# Mutating a nanobody against an IS5 family transposase

The target, an IS5 family transposase from Enterobacteriaceae (possibly one domain of it): TRGEIAHLVIDSTGLKVFGEGEWKVRKHGKERRRIWRKLHLAVDSNTHEVVCADLSLNNVTDSEAFPGLIRQTHRKIRAAAADGAYDTRLCHDELSRKKISALIPPRKGAGYWPGEYADRNRAVANQRLSGSNARWK

The starting nanobody: QVQLVESGGGLVRTGGSLRLSCAASGSISNSYLIKWYRQAPGLQREWIATILLSTLNIYASSVEGRFTGSRENEETVYLYLNNLEPEDTAVYYCEVYDVLRNLRYWGQGTQVTVSS

Structure prediction before any mutation:
Amino acid sequence: TRGEIAHLVIDSTGLKVFGEGEWKVRKHGKERRRIWRKLHLAVDSNTHEVVCADLSLNNVTDSEAFPGLIRQTHRKIRAAAADGAYDTRLCHDELSRKKISALIPPRKGAGYWPGEYADRNRAVANQRLSGSNARWK
Amino acid sequence: QVQLVESGGGLVRTGGSLRLSCAASGSISNSYLIKWYRQAPGLQREWIATILLSTLNIYASSVEGRFTGSRENEETVYLYLNNLEPEDTAVYYCEVYDVLRNLRYWGQGTQVTVSS
């Protein structure tokens, strides 16, 4: 069995894929309509292995897709890194529930969140004190 | 079916720079992960960079800060090598991983030689 994942990196991209158009494709034989999708990935930065992959409709936000993406693996994850698009309560709650350290930079101008977000709020405070990204890590 | 050709290698002095390219016979989809590896004489092949789906990249500690990967168009991916040292001498390879189809493609490599 595979061991613990020390550092997982989350990323996404938009892409065009061939797929069934919603209402027209099969009705008219071989006609196919391109559907815009997002590909979401979770990669183990130490082994370089793709651990999770998910395809969503283009209107699904990165943070909305995140819980389902992470739940694809049952391996223990120590820390997860992602860009500021994932700085949402949804993502932080999922990581906290799974006891995963969140390495997500707060968005510029981010405020504090009431509740059990001490680590995230510390990152906001550090970002405000430094005035730069150099020390928020 | 993707055929890959690496190029841009050559002889360069310590501190110099090179731009390697990985060219595909077809388009390089956003669903492809690009990985760069190198193999020095007598050593095992070493992973050095993964170019993720967006601009986010992962680098081996030995090259972080000096090497930068880029997806500049649908047919070519680049690896910029800066501040080269003799220890960077190796054959450099790109791998294209089609995540959706779980298919991997390799090129034949390009030689980089860094002299003192």

The site lay mostly on the target's strands, where nonpolar Val9, Leu15, Leu39, Leu41 and Val43 accompanied a more polar stretch from Asp11 to Gly14. Target loops added Ser45, His48 and Val50. Numbering is sequential along each chain and follows no antibody scheme.

All structures and binding effects here were computed, not measured, and may be mistaken. Each variant was made from, and compared with, the best design so far, called the incumbent. Mutated residues always belong to the binder.

## Tyr97 to Val

Tyr97 in CDR3 rested against target Val50. The Val variant was predicted to bind on par with the incumbent and was not kept. Valine made no lasting contact, suggesting that the tyrosine's contact contributed little.

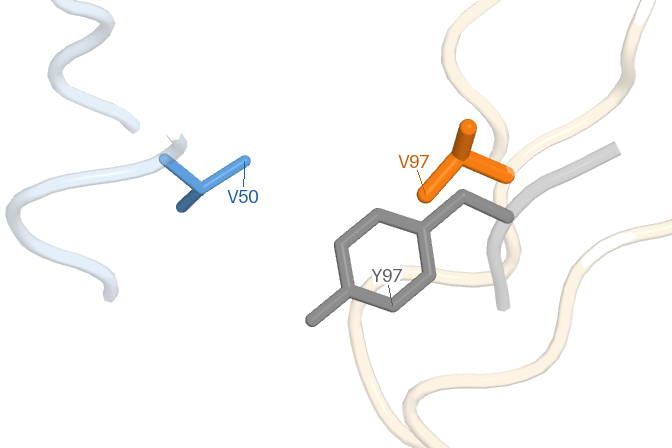
Tyr97 to Val near target Val50, with the old side chain gray, the new one orange and target residues blue. Dashes in these pictures mark polar contacts in a single prediction; some don't hold up in repeat predictions, and the text doesn't count them.

## Leu56 to Ile and Asn57 to Thr

In CDR2, Leu56 touched target Val9, while Asn57 had no regular partner. In the modelled complex, the pair was an affinity-enhancing change and was carried forward. Ile56 lay against target Asp11, and Thr57 remained unengaged. Both new residues branch at the beta carbon and may have steadied an extended backbone, but neither was tested alone.

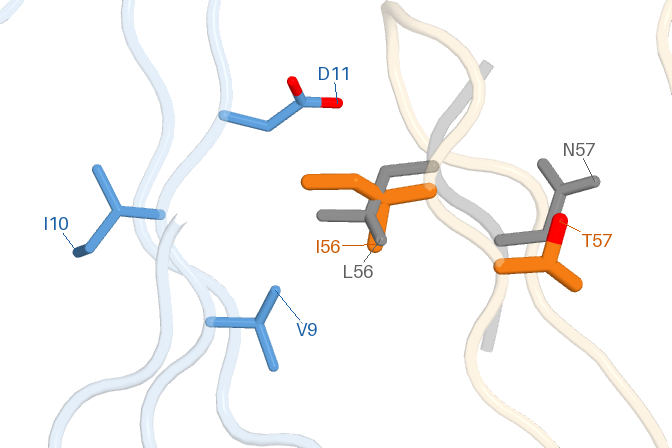
Leu56 to Ile and Asn57 to Thr, with target Val9, Ile10 and Asp11.

## Asn30 to Asp and Ile56 to Pro

Asn30 in CDR1 touched target Thr13 and hydrogen-bonded to the Gly14 backbone, while Ile56 met target Asp11. Predicted affinity after these mutations was reduced. Asp30 only grazed the target, Pro56 disengaged, and binder Leu52 lost its packing, although binder Ser54 and Thr55 gained hydrogen bonds. Aspartate lacks asparagine's side-chain donor and proline constrains the backbone, so either could have been responsible.

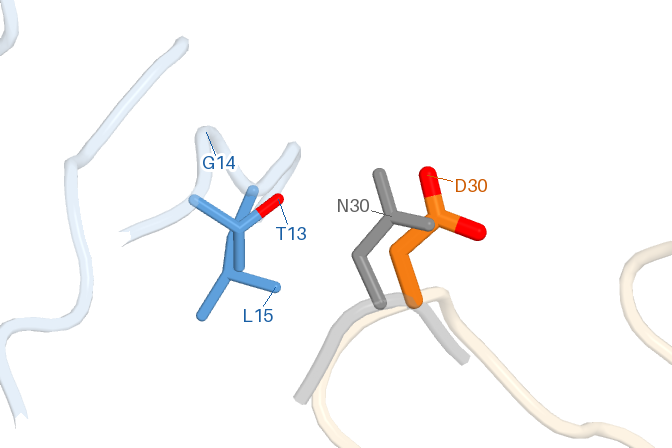
Asn30 to Asp, with target Thr13, Gly14 and Leu15.

## Ser31 to Gly

Ser31 in CDR1 sat against target Leu15. With glycine there, binding was expected to go up, and the variant became the incumbent. Gly31 merely brushed target Thr13, Leu15 and Leu39, so contacts did not explain the gain. Removing the side chain may have eased crowding or allowed a better loop shape.

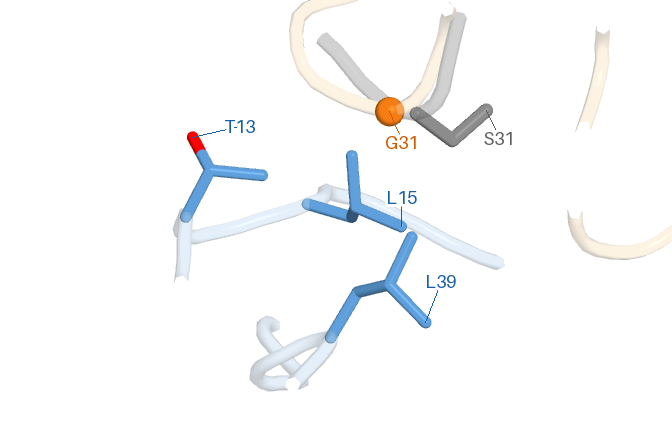
Ser31 to Gly, with target Thr13, Leu15 and Leu39.

## Leu53 to Ile

Leu53 in CDR2 nestled among target Asp11, Ser12, Thr13, Leu39 and Leu41, its backbone hydrogen-bonded to Asp11. The Ile variant was predicted to bind more weakly than the incumbent. It kept all the same partners, so the cause was unclear, though branching nearer the backbone perhaps fitted less well.

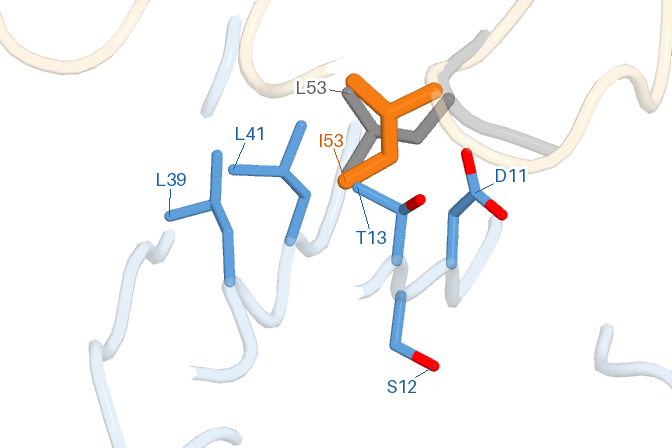
Leu53 to Ile among target Asp11, Ser12, Thr13, Leu39 and Leu41.

## Leu53 to Ile and Ile58 to Thr

Leu53 reached from target Asp11 to Leu41, and Ile58, also in CDR2, touched target Ser45. Together the mutations were computed to be a strongly affinity-reducing change. The binder could not be placed reliably. Since Ile53 alone had cost less, the smaller, more polar Thr58 probably added to the loss.

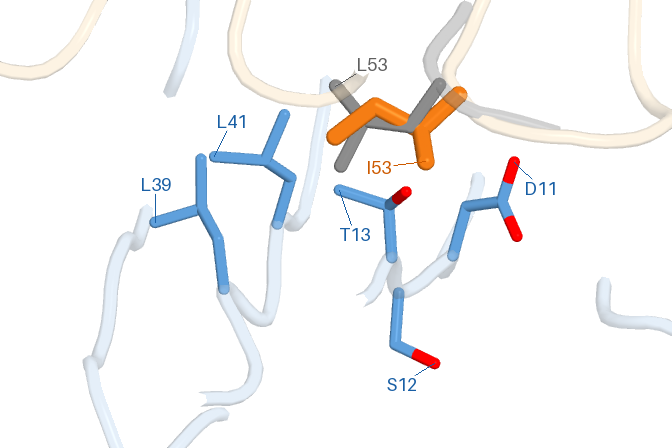
Leu53 to Ile, with target Asp11 to Thr13, Leu39 and Leu41.

## Gly31 to Arg, Leu33 to Ile and Leu52 to Trp

Gly31 skimmed the target, and Leu33 in CDR1 touched target Leu41. Leu52 in CDR2 covered target Val9, Asp11 and Val43. Modelled affinity after the three mutations was greatly reduced, and no dependable binding arrangement emerged. Arginine and tryptophan may have been too bulky, although their effects were not separated.

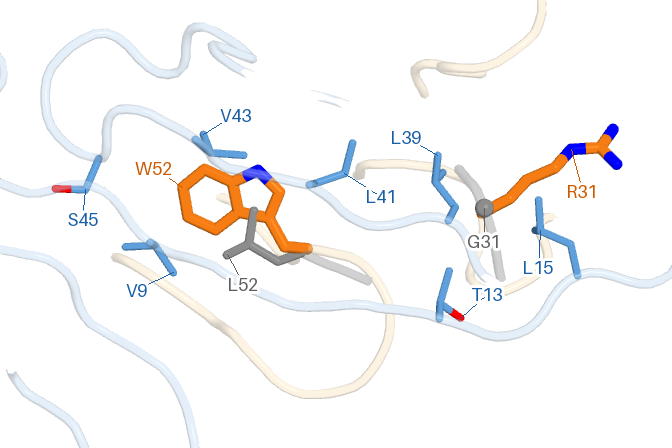
Leu52 to Trp and Gly31 to Arg, with target residues including Val9, Leu15 and Val43.

## Lys35 to His and Leu53 to Asp

Lys35 in CDR1 hydrogen-bonded to the backbone of target His48, and Leu53 lay among target Asp11, Leu39 and Leu41. With both mutations applied, binding was predicted to drop sharply. The binder's position became uncertain. A negative charge beside Asp11 and two leucines was a plausible cause, though His35 may have contributed.

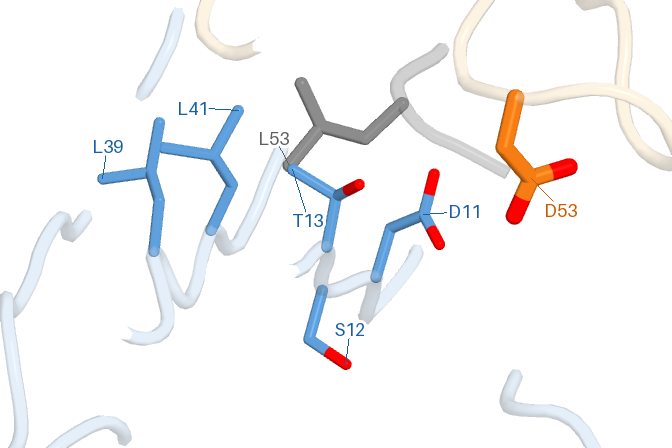
Leu53 to Asp, overlaid on the earlier design's pose, near target Asp11, Leu39 and Leu41.

## Ile56 to Glu and Ile58 to Thr

In this incumbent, Ile56 had no persistent contact, while Ile58 touched target Ser45. The double variant was expected to show weaker binding. Glu56 only grazed target Lys137, Thr58 lost contact, and binder Leu52 no longer rested on target Val9, Asp11 or Val43. Making this stretch polar probably loosened the neighboring packing.

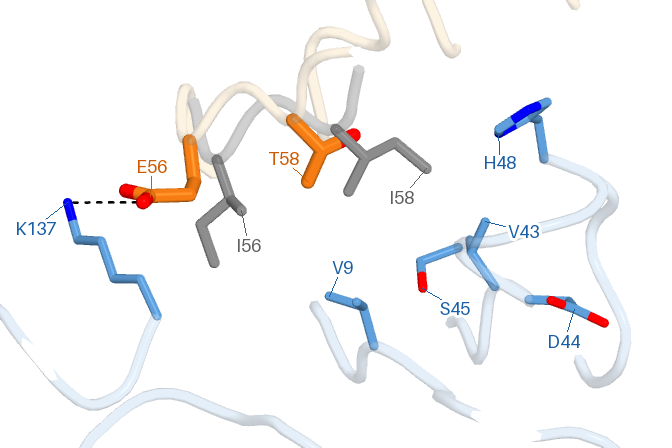
Ile58 to Thr and Ile56 to Glu, with target residues including Val9, Ser45 and Lys137.

## Leu33 to Ile, Lys35 to Ser and Leu53 to Phe

Leu33 touched target Leu41, Lys35 bonded to the target's His48 backbone, and Leu53 occupied the patch between target Asp11 and Leu41. In the predicted complex, this combination enhanced affinity, and all three mutations were kept.

Ile33 only brushed target Leu41 and Val50, and Ser35 gave up the hydrogen bond. Phe53 retained leucine's partners and backbone bond, while binder Ile56 gained contact with target Val9. The aromatic ring may have covered the patch more fully, but the gain could not be assigned to one mutation.

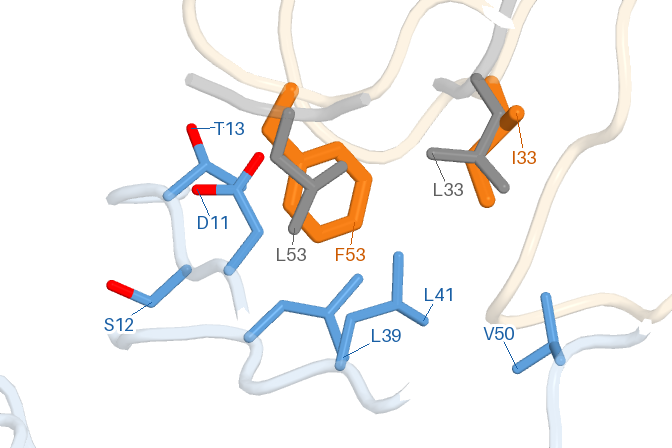
Leu53 to Phe and Leu33 to Ile, with target residues including Asp11, Leu39, Leu41 and Val50.

## Thr55 to Gly and Val99 to Ile

Thr55 in CDR2 had no stable partner, and Val99 in CDR3 lay on target Leu39 and Leu41. Computed affinity after these mutations was improved, giving a new incumbent. Ile99 met the same leucines, Gly55 stayed unengaged, and binder Ile56 lost its contact with target Asp11. Fuller nonpolar packing by isoleucine or an easier turn at glycine could have explained the gain.

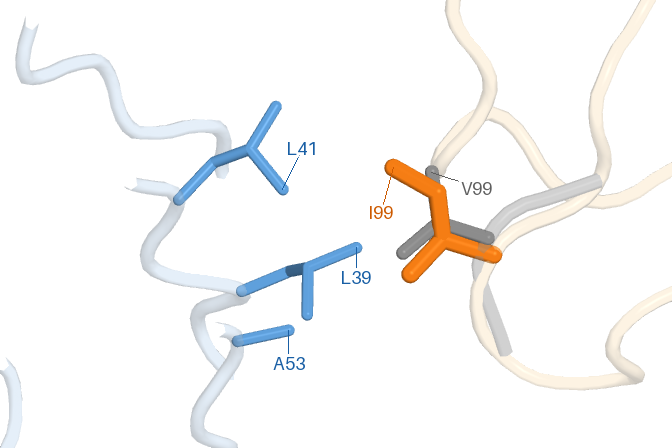
Val99 to Ile, with target Leu39, Leu41 and Ala53.

## Asn30 to Trp

Asn30 hydrogen-bonded to the target's Gly14 backbone and touched Leu15. With tryptophan in its place, binding was predicted to go down. Trp30 lay against target Leu15 and Lys16 and bonded to the Lys16 backbone instead. These contacts apparently did not compensate for losing the compact link to Gly14.

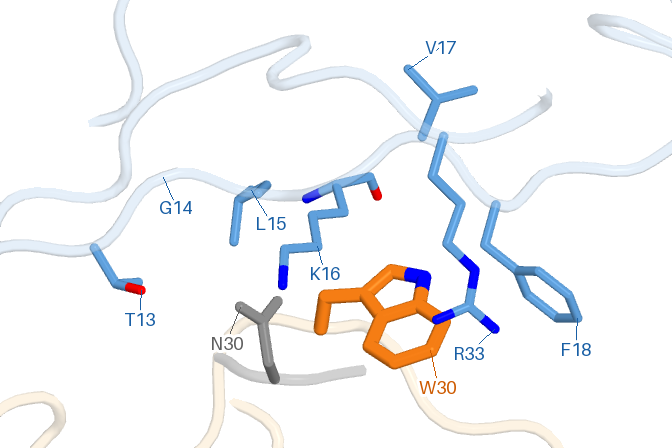
Asn30 to Trp, with target residues including Gly14, Leu15 and Lys16.

## Asn30 to Gly, Thr50 to Arg and Leu52 to Tyr

Asn30 engaged target Gly14 and Leu15, Thr50 in CDR2 scarcely reached target His48, and Leu52 met target Asp11 and Val43. The variant was predicted to bind far more weakly than the incumbent.

Gly30 lost the hydrogen bond, Arg50 gained one to target His48, and Tyr52 touched target Val9 and Val43. CDR2 also picked up target Ala82 and Asp83, but CDR3 lost the contacts of Tyr97 with target Val50 and Ile99 with target Leu39. The larger residues may have shifted the binder, so that new contacts came at the expense of more useful ones.

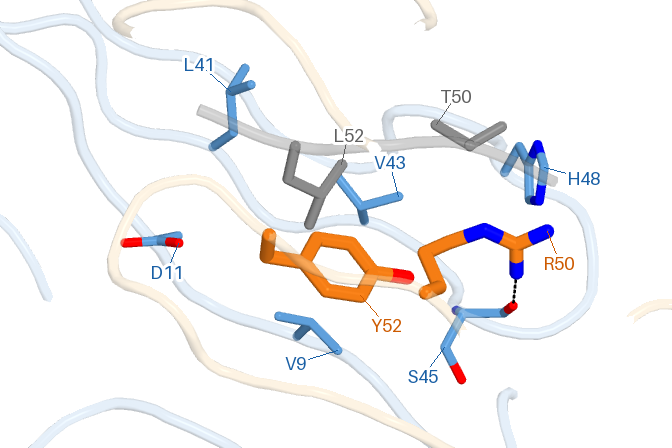
Leu52 to Tyr and Thr50 to Arg, with target residues including Val9, Val43 and His48.

## Gly31 to Val and Ser54 to Leu

Gly31 lightly touched target Thr13, Leu15 and Leu39. Ser54 in CDR2 hydrogen-bonded to target Asp11 through both backbone and side chain. With these mutations, binding was expected to fall steeply, and the modelled complex was unreliable. Leucine cannot replace serine's hydroxyl, and valine may have crowded position 31.

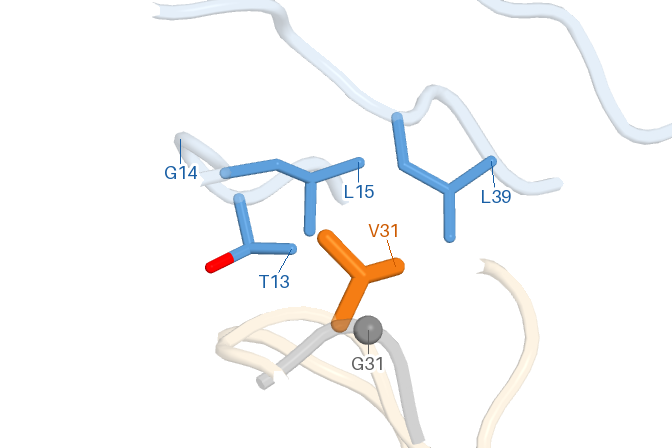
Gly31 to Val, overlaid on the earlier design's pose, with target Thr13, Gly14, Leu15 and Leu39.

## Leu52 to Pro, Phe53 to Leu and Leu100 to Phe

Leu52 and Phe53 both met target Asp11 and nearby nonpolar residues, while Leu100 in CDR3 touched target Leu15, Leu39 and Leu55. The combination was modelled as a severely affinity-reducing change, with no trustworthy placement. Earlier incumbents had accommodated Leu53, so backbone distortion by Pro52 or crowding by Phe100 seemed likelier to explain so large a loss.

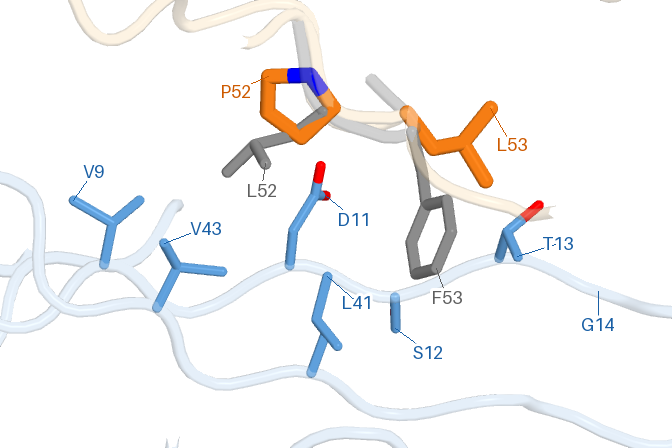
Phe53 to Leu and Leu52 to Pro, overlaid on the earlier design's pose, near target Asp11, Leu41 and Val43.

## Thr50 to Leu and Ile56 to Glu

Thr50 grazed target His48, and Ile56 rested on target Val9. Predicted affinity after the pair was much reduced, leaving the binding geometry unresolved. Glutamate probably suited neither nonpolar Val9 nor acidic Asp11 on the target, although Leu50 may also have interfered.

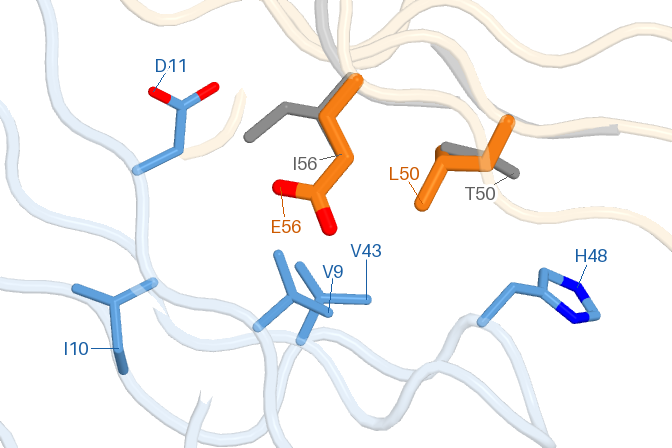
Ile56 to Glu and Thr50 to Leu, overlaid on the earlier design's pose, near target Val9, Asp11 and His48.

## The final design

The best design overall was the incumbent formed by Thr55 to Gly and Val99 to Ile: QVQLVESGGGLVRTGGSLRLSCAASGSISNGYIISWYRQAPGLQREWIATILFSGITIYASSVEGRFTGSRENEETVYLYLNNLEPEDTAVYYCEVYDILRNLRYWGQGTQVTVSS

It carried Gly31, Ile33, Ser35, Phe53, Gly55, Ile56, Thr57 and Ile99. It was predicted to bind far better than the starting nanobody, with a confidently modelled interface.

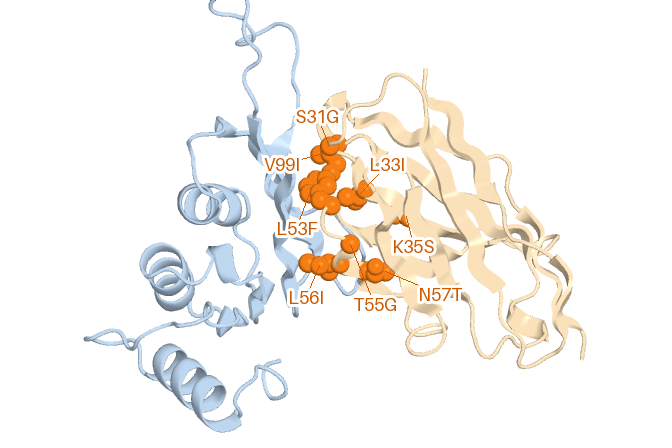
The final complex, with the target pale blue, the binder pale orange and side chains differing from the start as orange spheres.

## What this target wants from a binder

The predictions favored an interface centered on CDR2. Binder positions 53 and 54 hydrogen-bonded to target Asp11, with a large nonpolar residue at 53 (phenylalanine in the best design) and a small hydroxyl-bearing serine at 54. Aliphatic Leu52, Ile56 and Ile58 covered the adjoining surface, and framework Trp47 met target His48.

In CDR1, they favored asparagine at 30, bonded to the target's Gly14 backbone, and glycine at 31. In CDR3, aliphatic Ile99 and Leu100 lay against the target's leucines, while the ring of Tyr97 appeared dispensable.

Single mutations argued against Ile53 and Trp30. Less directly, combined mutations argued against acidic residues at 30, 53 or 56, proline at 52 or 56, bulk at 31 or 50, aromatic rings at 52, leucine at 54 and threonine at 58.